Scientist: The target is SarZ, an HTH-type transcriptional regulator from Bacillaceae: MEDQHLNYHSYLNLLRGALKVVEEDWQSAANDLGITQAEQHILWILFMEKKATMSKIAELGLWDLSTVMQIIKRLKSKQLVKTEKNENDLRVSYVTLTEKGAEIRKASSEKDHRFLQFIEHYGRSNQEFLEDFHSFLQTANSRFHGENFVRWVEKTSDFSKQ

The starting design is a 90-residue minibinder: SEVERVRRQVERLLEYFAANPDADDDDFDAFLFEILPLLPDDELDAVLDGLAADPRMGRRLRAFLAVLDARPRPEYDNIRRRARAALERA

Modelled complex:
Amino acid sequence: MEDQHLNYHSYLNLLRGALKVVEEDWQSAANDLGITQAEQHILWILFMEKKATMSKIAELGLWDLSTVMQIIKRLKSKQLVKTEKNENDLRVSYVTLTEKGAEIRKASSEKDHRFLQFIEHYGRSNQEFLEDFHSFLQTANSRFHGENFVRWVEKTSDFSKQ
Amino acid sequence: SEVERVRRQVERLLEYFAANPDADDDDFDAFLFEILPLLPDDELDAVLDGLAADPRMGRRLRAFLAVLDARPRPEYDNIRRRARAALERA
Repeated sequence: MEDQHLNYHSYLNLLRGALKVVEEDWQSAANDLGITQAEQHILWILFMEKKATMSKIAELGLWDLSTVMQIIKRLKSKQLVKTEKNENDLRVSYVTLTEKGAEIRKASSEKDHRFLQFIEHYGRSNQEFLEDFHSFLQTANSRFHGENFVRWVEKTSDFSKQ
Repeated sequence: SEVERVRRQVERLLEYFAANPDADDDDFDAFLFEILPLLPDDELDAVLDGLAADPRMGRRLRAFLAVLDARPRPEYDNIRRRARAALERA
């Protein structure tokens, strides 16, 4: 009884605090670009995937499909994405970046992120811990979001940005 | 479970369509081709009956069926048959 209160409660509060920094930096970058944080995230998914159905976007972004439908509608009205039907698949539309959407995604890559800078600095003398922490996060995400999501994160983790 | 995730998505999409009369063909295509066929048969039949009974959704369901009739695909044979039956019952 008592063990479940002392260690794990502080972990949840500390994780919430660290996540807040990450979310603030993503929000700040999105504000500078005139888009929402969710819109920004979809632009990044489309950059990595080249093209994707709305259900694939929902899977990768951890959203309900109906939420993705609303966000894609807004992105289309901003002329940042477009939809195209596959000639060999008359029933499914794919979402791709427009030239303007690609420019906004690239500008997003040039924004600074305080938590990533902290991890880089902290990791210079704590590499083994960061490797274990990464493995812990993979395990948790696989349990709650499935192996396909984690594989996608691993596949896309090698993207270099200037 | 995976089936439970599909059930929740179907429920939320039905709510989305009820709240969004201007939802376009891309939205309905994603629902009808990618999500709805994943339901177990008895639940699939119940949803299809509801769509067929609604004048707007019934028109969309007929358009979906017409696409499948024009270009049959084995992976859609089950929903194609059940959609036709639901429209005939409506």

Where do they meet?

Colleague: On a helical patch of the target around L65, M69 and K73, extending across K85 and S93 in the strands to the loop at E87 to R91. All structures and binding effects here are inferred by computation, not observed.

Scientist: The first trial is L13Q/F33L/R71M. Binder L13 packs against target L65, S66 and M69, while F33 grazes target R91 and V92, and R71 grazes target E87 and L90. What happens?

Colleague: The variant is predicted to bind far worse, with no reliable pose. Polar glutamine may suit that largely nonpolar patch poorly, but the edits cannot be separated. The start remains the incumbent, our best design so far.

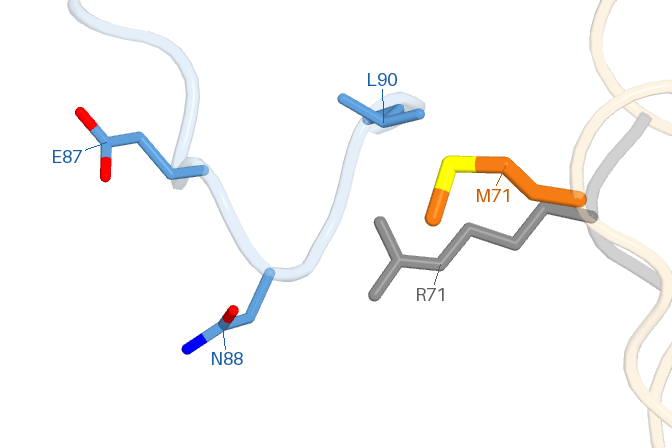
R71M near target E87, N88 and L90, laid onto the earlier pose, with the old side chain gray, the new orange and target residues blue. Each close-up shows one of several predicted models, with close polar atoms joined by dashes; a bond that most other predictions lack is treated as absent in the text.

Scientist: What about V67R? That valine, in binder helix 4, has no lasting target contact.

Colleague: The modelled interaction gets stronger, and this becomes the incumbent. Arginine only brushes target L90, so the benefit may be indirect. Binder Q9 gains contact with target D64 and a hydrogen bond to the L65 backbone, and binder N20 bonds to target K73, although some contacts elsewhere lapse.

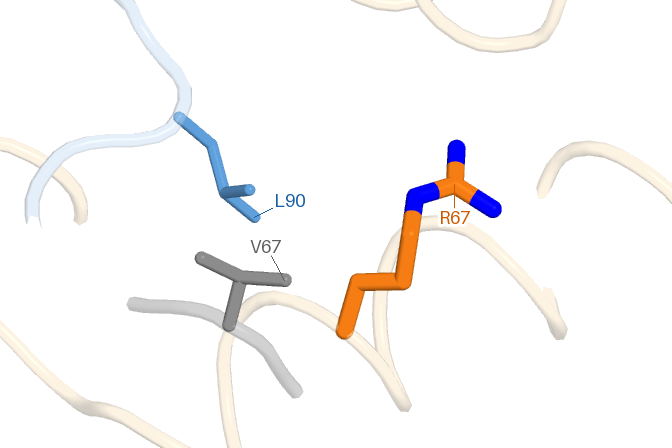
V67R beside target L90.

Scientist: And A30W, where the alanine in binder helix 2 just reaches target M69?

Colleague: It is less likely to bind, by the model, and is dropped. Tryptophan packs against target M54, L65 and M69, but hydrogen bonds from binder D26 to target S93 and binder E34 to target S55 disappear. The bulky ring probably displaces its neighbours.

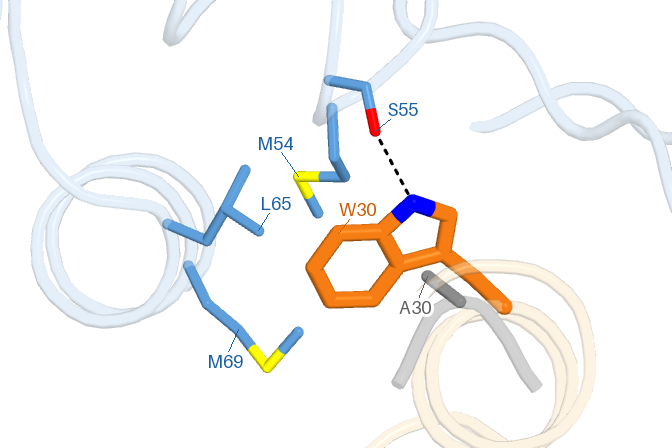
A30W with target M54, S55, L65 and M69.

Scientist: Next is F33I/R67I. Binder F33 now rests on target L90 and R91, and R67 brushes L90.

Colleague: Predicted binding is much worse, and no dependable pose emerges. Isoleucine lacks both phenylalanine's flat face and arginine's charge, and either loss could matter. The incumbent stays.

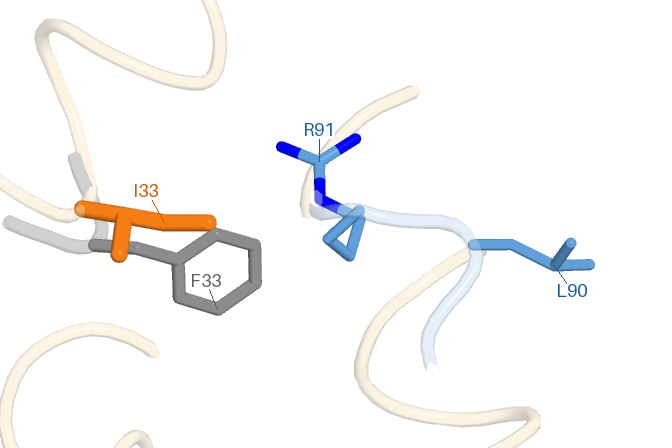
F33I near target L90 and R91.

Scientist: How does D22E/F33Q/E34D fare? Binder D22 forms a salt bridge with target K73, F33 lies on target L90 and R91, and E34 hydrogen-bonds to target S55.

Colleague: The modelled interaction gets far weaker, so it is discarded. The binder sits differently: E22 has no stable partner, Q33 makes a backbone hydrogen bond with target K85, and D34 moves to target S93. Losing the ring's packing may help unseat it.

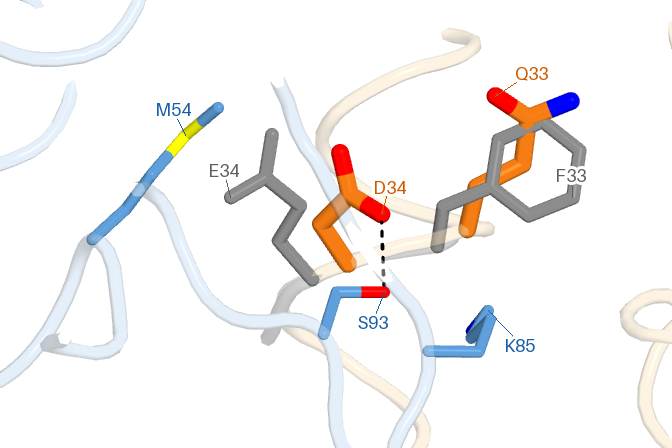
E34D and F33Q with target M54, K85 and S93, the old binder laid onto the new pose.

Scientist: In N20L/D22N, both original loop residues engage target K73, N20 by a hydrogen bond and D22 by a salt bridge.

Colleague: That pair is predicted to bind worse and is not kept. Neither replacement holds a target contact. Leucine's side chain cannot hydrogen-bond and asparagine has no charge, which plausibly leaves the lysine without partners.

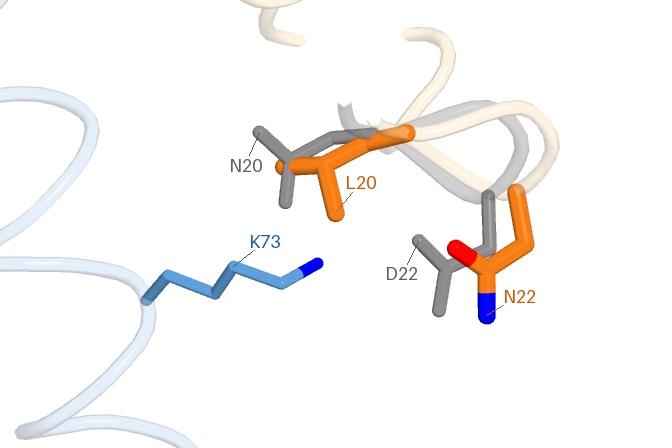
N20L and D22N near target K73.

Scientist: Then comes D25Y/A30W/E75Q. Binder D25 has no consistent contact, A30 grazes target M69, and E75 in helix 5 leans on target R91.

Colleague: By the model, it is far less likely to bind, and its placement is uncertain. Tryptophan is already unfavorable alone, and removing acids from a binder facing lysines and arginine may add to that. We keep the incumbent.

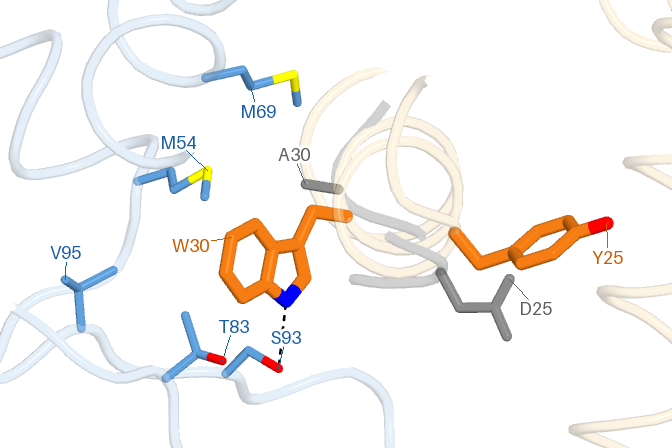
A30W and D25Y with target M54, M69, T83, S93 and V95.

Scientist: What of F33H/I35K/L68V? Binder F33 covers target L90 and R91, I35 packs against target L65, and L68 skims target L90.

Colleague: The modelled interaction weakens sharply, leaving no trustworthy pose, and the edits are dropped. Polar histidine and charged lysine both replace hydrophobic contacts, a likely cost, though neither is tested alone.

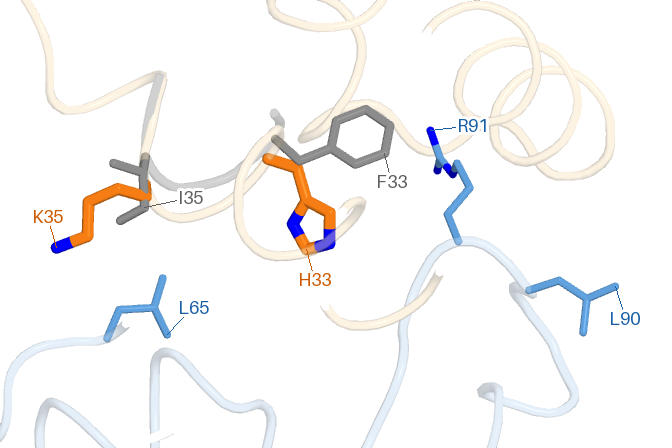
I35K and F33H near target L65, L90 and R91.

Scientist: Consider Y16I/D26Q/D27A. Binder Y16 packs against target Q70. D26 pairs with the charge of target K85 and hydrogen-bonds to S93, while D27 lightly touches target M54 and M69.

Colleague: It is predicted to bind worse, so the incumbent stands. I16 still meets target Q70, A27 grazes M69, and Q26 bonds to T83 and S93. However, target K85 loses its salt bridges with binder positions 26 and 29, suggesting that neutral hydrogen bonds do not replace charge here.

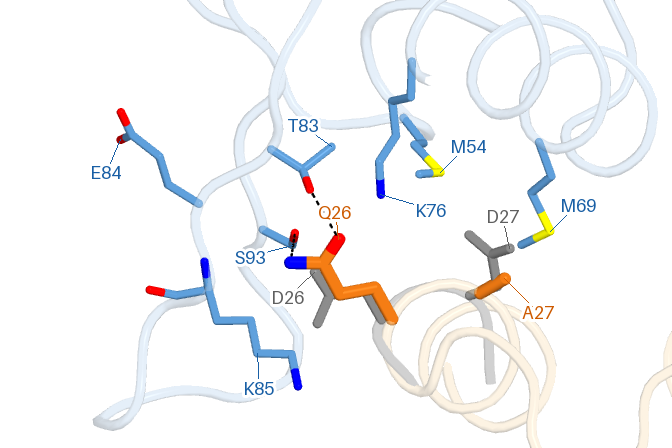
D26Q and D27A with target M54, M69, K76, T83, K85 and S93.

Scientist: And Q9I/R73Y? Binder Q9 touches target D64 and bonds to the L65 backbone. Binder R73, in a loop, bonds to the target's N88 backbone and forms a salt bridge with D89, though it lies near positive R91.

Colleague: The modelled interaction gets weaker, and the pair is set aside. I9 loses steady contact, while Y73 packs against target R91. Binder E75 gains a salt bridge to that arginine, but this apparently cannot offset the polar contacts surrendered.

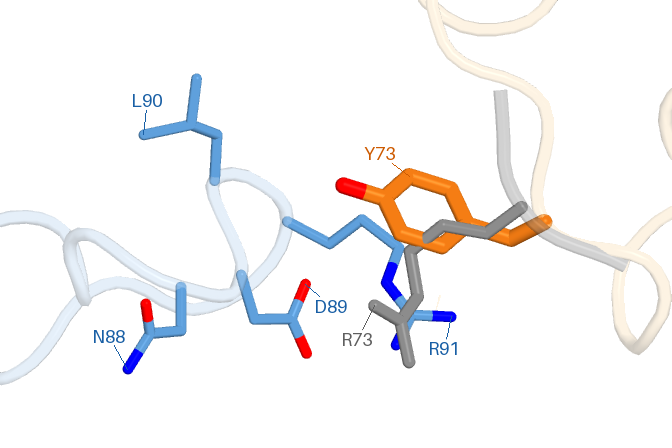
R73Y with target N88, D89, L90 and R91.

Scientist: Now Q9E/R12G, in binder helix 1. Q9 has those contacts with target D64 and L65, and R12 forms a salt bridge with D64.

Colleague: This one is more likely to bind, by the model, and takes over as incumbent. E9 keeps the backbone hydrogen bond despite the like charge of target D64. G12 barely reaches target S66, and binder D26 gains a bond to target T83. The contacts do not readily explain the improvement, and neither edit can claim it alone.

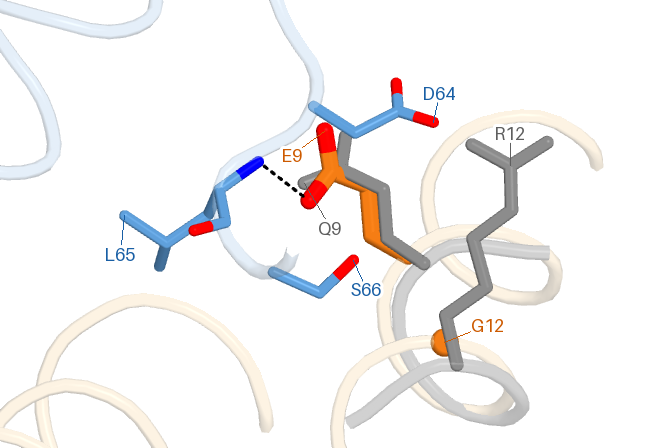
Q9E and R12G with target D64, L65 and S66.

Scientist: What does E9M do? Binder E9 sits against the acidic target D64 while bonding to the L65 backbone.

Colleague: It is predicted to bind far worse and is rejected. Methionine packs against target L65 but loses the hydrogen bond, and binder D26 and R71 lose theirs to target S93 and N88. The bond at position 9 may help align the wider interface.

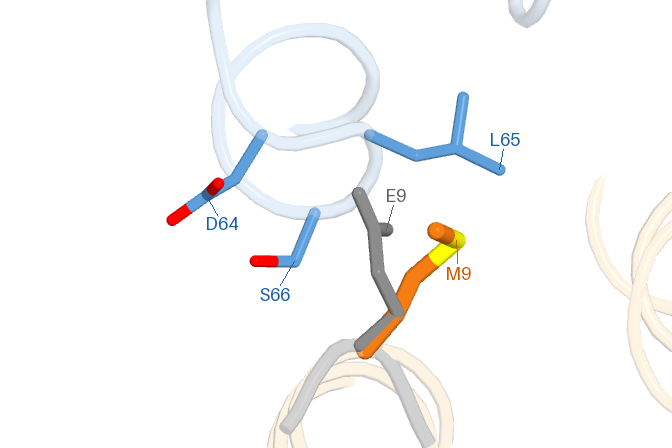
E9M with target D64, L65 and S66.

Scientist: How about E75R? The binder's glutamate lies against target R91.

Colleague: The model makes binding much less likely and finds no convincing pose, so E75 stays. Putting a positive charge beside the target's arginine probably introduces repulsion.

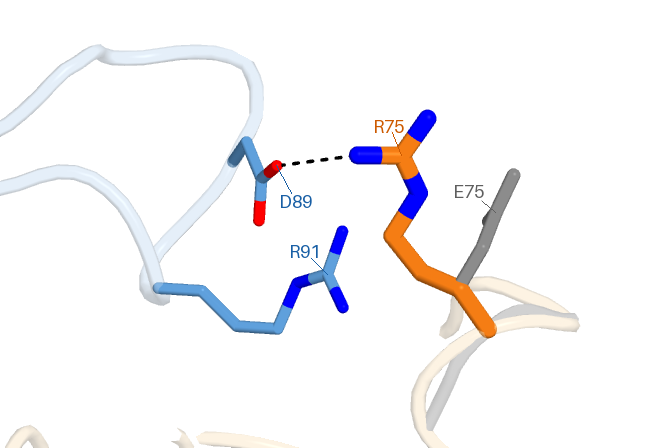
E75R near target D89 and R91.

Scientist: Take A30V/E34D/L44R. Binder A30 skims target M54 and M69, E34 bonds to target S55, and L44 in helix 3 has no regular target contact.

Colleague: It is predicted to bind better and becomes the incumbent. V30 packs against target M69, D34 keeps the S55 bond, and R44 makes no lasting contact. Valine may fill a space too tight for tryptophan, although the credit belongs to the edits as a group.

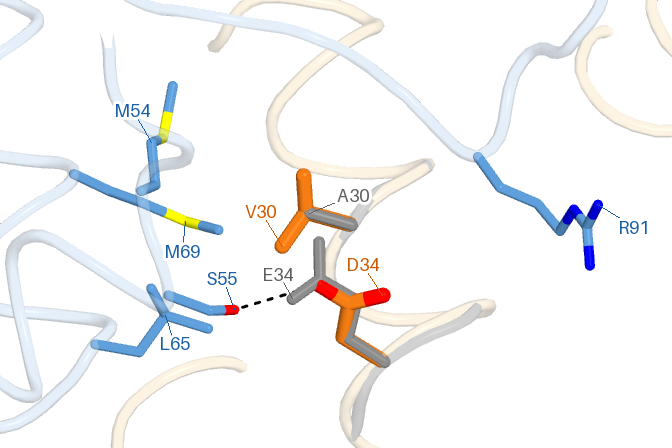
A30V and E34D with target M54, S55, L65, M69 and R91.

Scientist: What about E9K/Y16T/D22E? Binder E9 contacts target D64 and L65, Y16 lies across target M69 and Q70, and D22 pairs with target K73.

Colleague: The modelled interaction gets much weaker, and the incumbent holds. K9 shifts to target S66, T16 to target K73, and E22 has no steady partner. Binder L13 also leaves target L65, suggesting that helix 1 slips out of place.

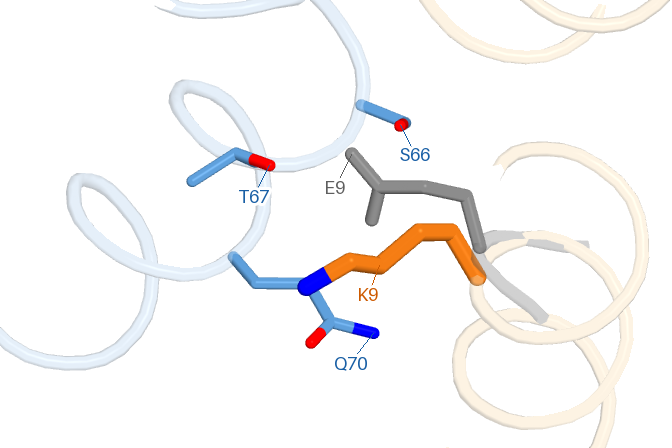
E9K with target S66, T67 and Q70, the old binder laid onto the new pose.

Scientist: And R67F, where the binder's arginine only just touches target L90?

Colleague: That variant is far less likely to bind, by the model, so arginine stays. Phenylalanine packs against target L90, but binder R71 loses its bond to target N88, and binder R73 its salt bridge with target D89. The added packing seems to disturb the neighbouring loop.

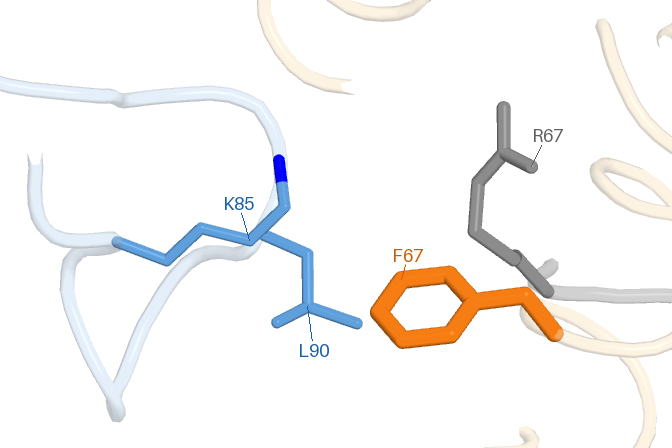
R67F with target K85 and L90.

Scientist: What happens with E9R? Binder E9 still bonds to the target's L65 backbone, next to negative D64.

Colleague: Predicted binding is worse, and glutamate is retained. Arginine hardly touches target L65 and forms no salt bridge with D64, while binder D34 loses its bond to target S55. Every replacement that loses position 9's backbone bond fares worse, so that bond seems to matter more than matching charges.

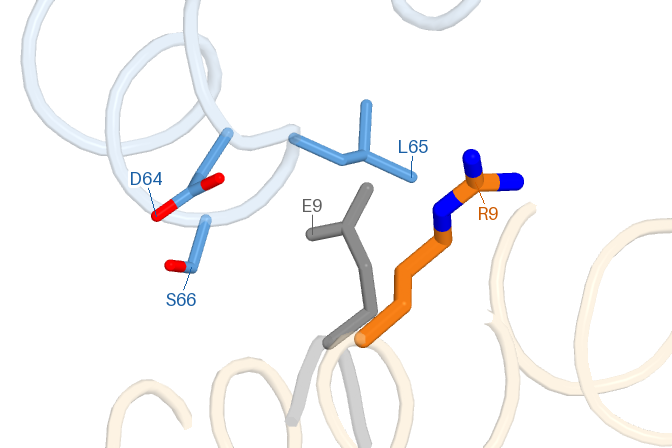
E9R with target D64, L65 and S66.

Scientist: Which design is best overall?

Colleague: The one carrying Q9E/R12G/A30V/E34D/L44R/V67R. It is predicted to bind far better than the start, with a confidently modelled interface: SEVERVRREVEGLLEYFAANPDADDDDFDVFLFDILPLLPDDERDAVLDGLAADPRMGRRLRAFLARLDARPRPEYDNIRRRARAALERA

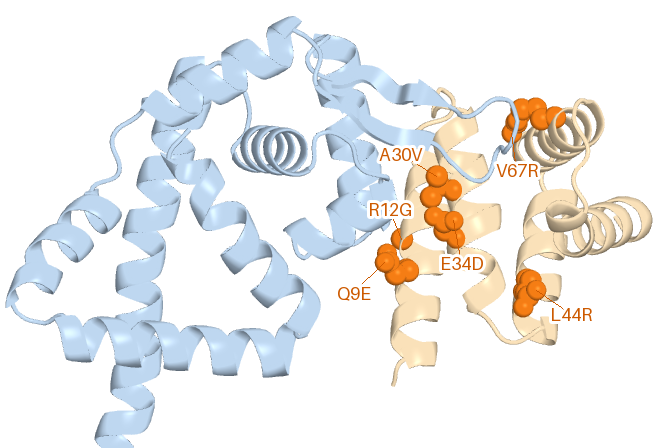
The final complex, with the target pale blue, the binder pale orange and side chains that differ from the start as orange spheres.

Scientist: So what does this target want from a binder?

Colleague: The predictions favor hydrophobic side chains against target L65 and M69, supplied by binder L13, Y16, I35 and a modestly sized V30. Acids surround them: binder D22 faces target K73, D24 faces K76, and D26 and D29 face K85. Binder position 9 favors glutamate or glutamine bonding to the target's L65 backbone, and an acid at 34 bonds to target S55.

At the target's loop, the predictions favor binder F33 and Y76 against L90 and R91, E75 beside R91, and arginines at 71 and 73 for target E87, N88 and D89, with another nearby at 67. Evidence for several of these comes only from combined edits or modelled contacts. The predictions argue against tryptophan at binder position 30, phenylalanine at 67, arginine at 75, and giving up the hydrogen bond at 9 for extra packing or a positive charge.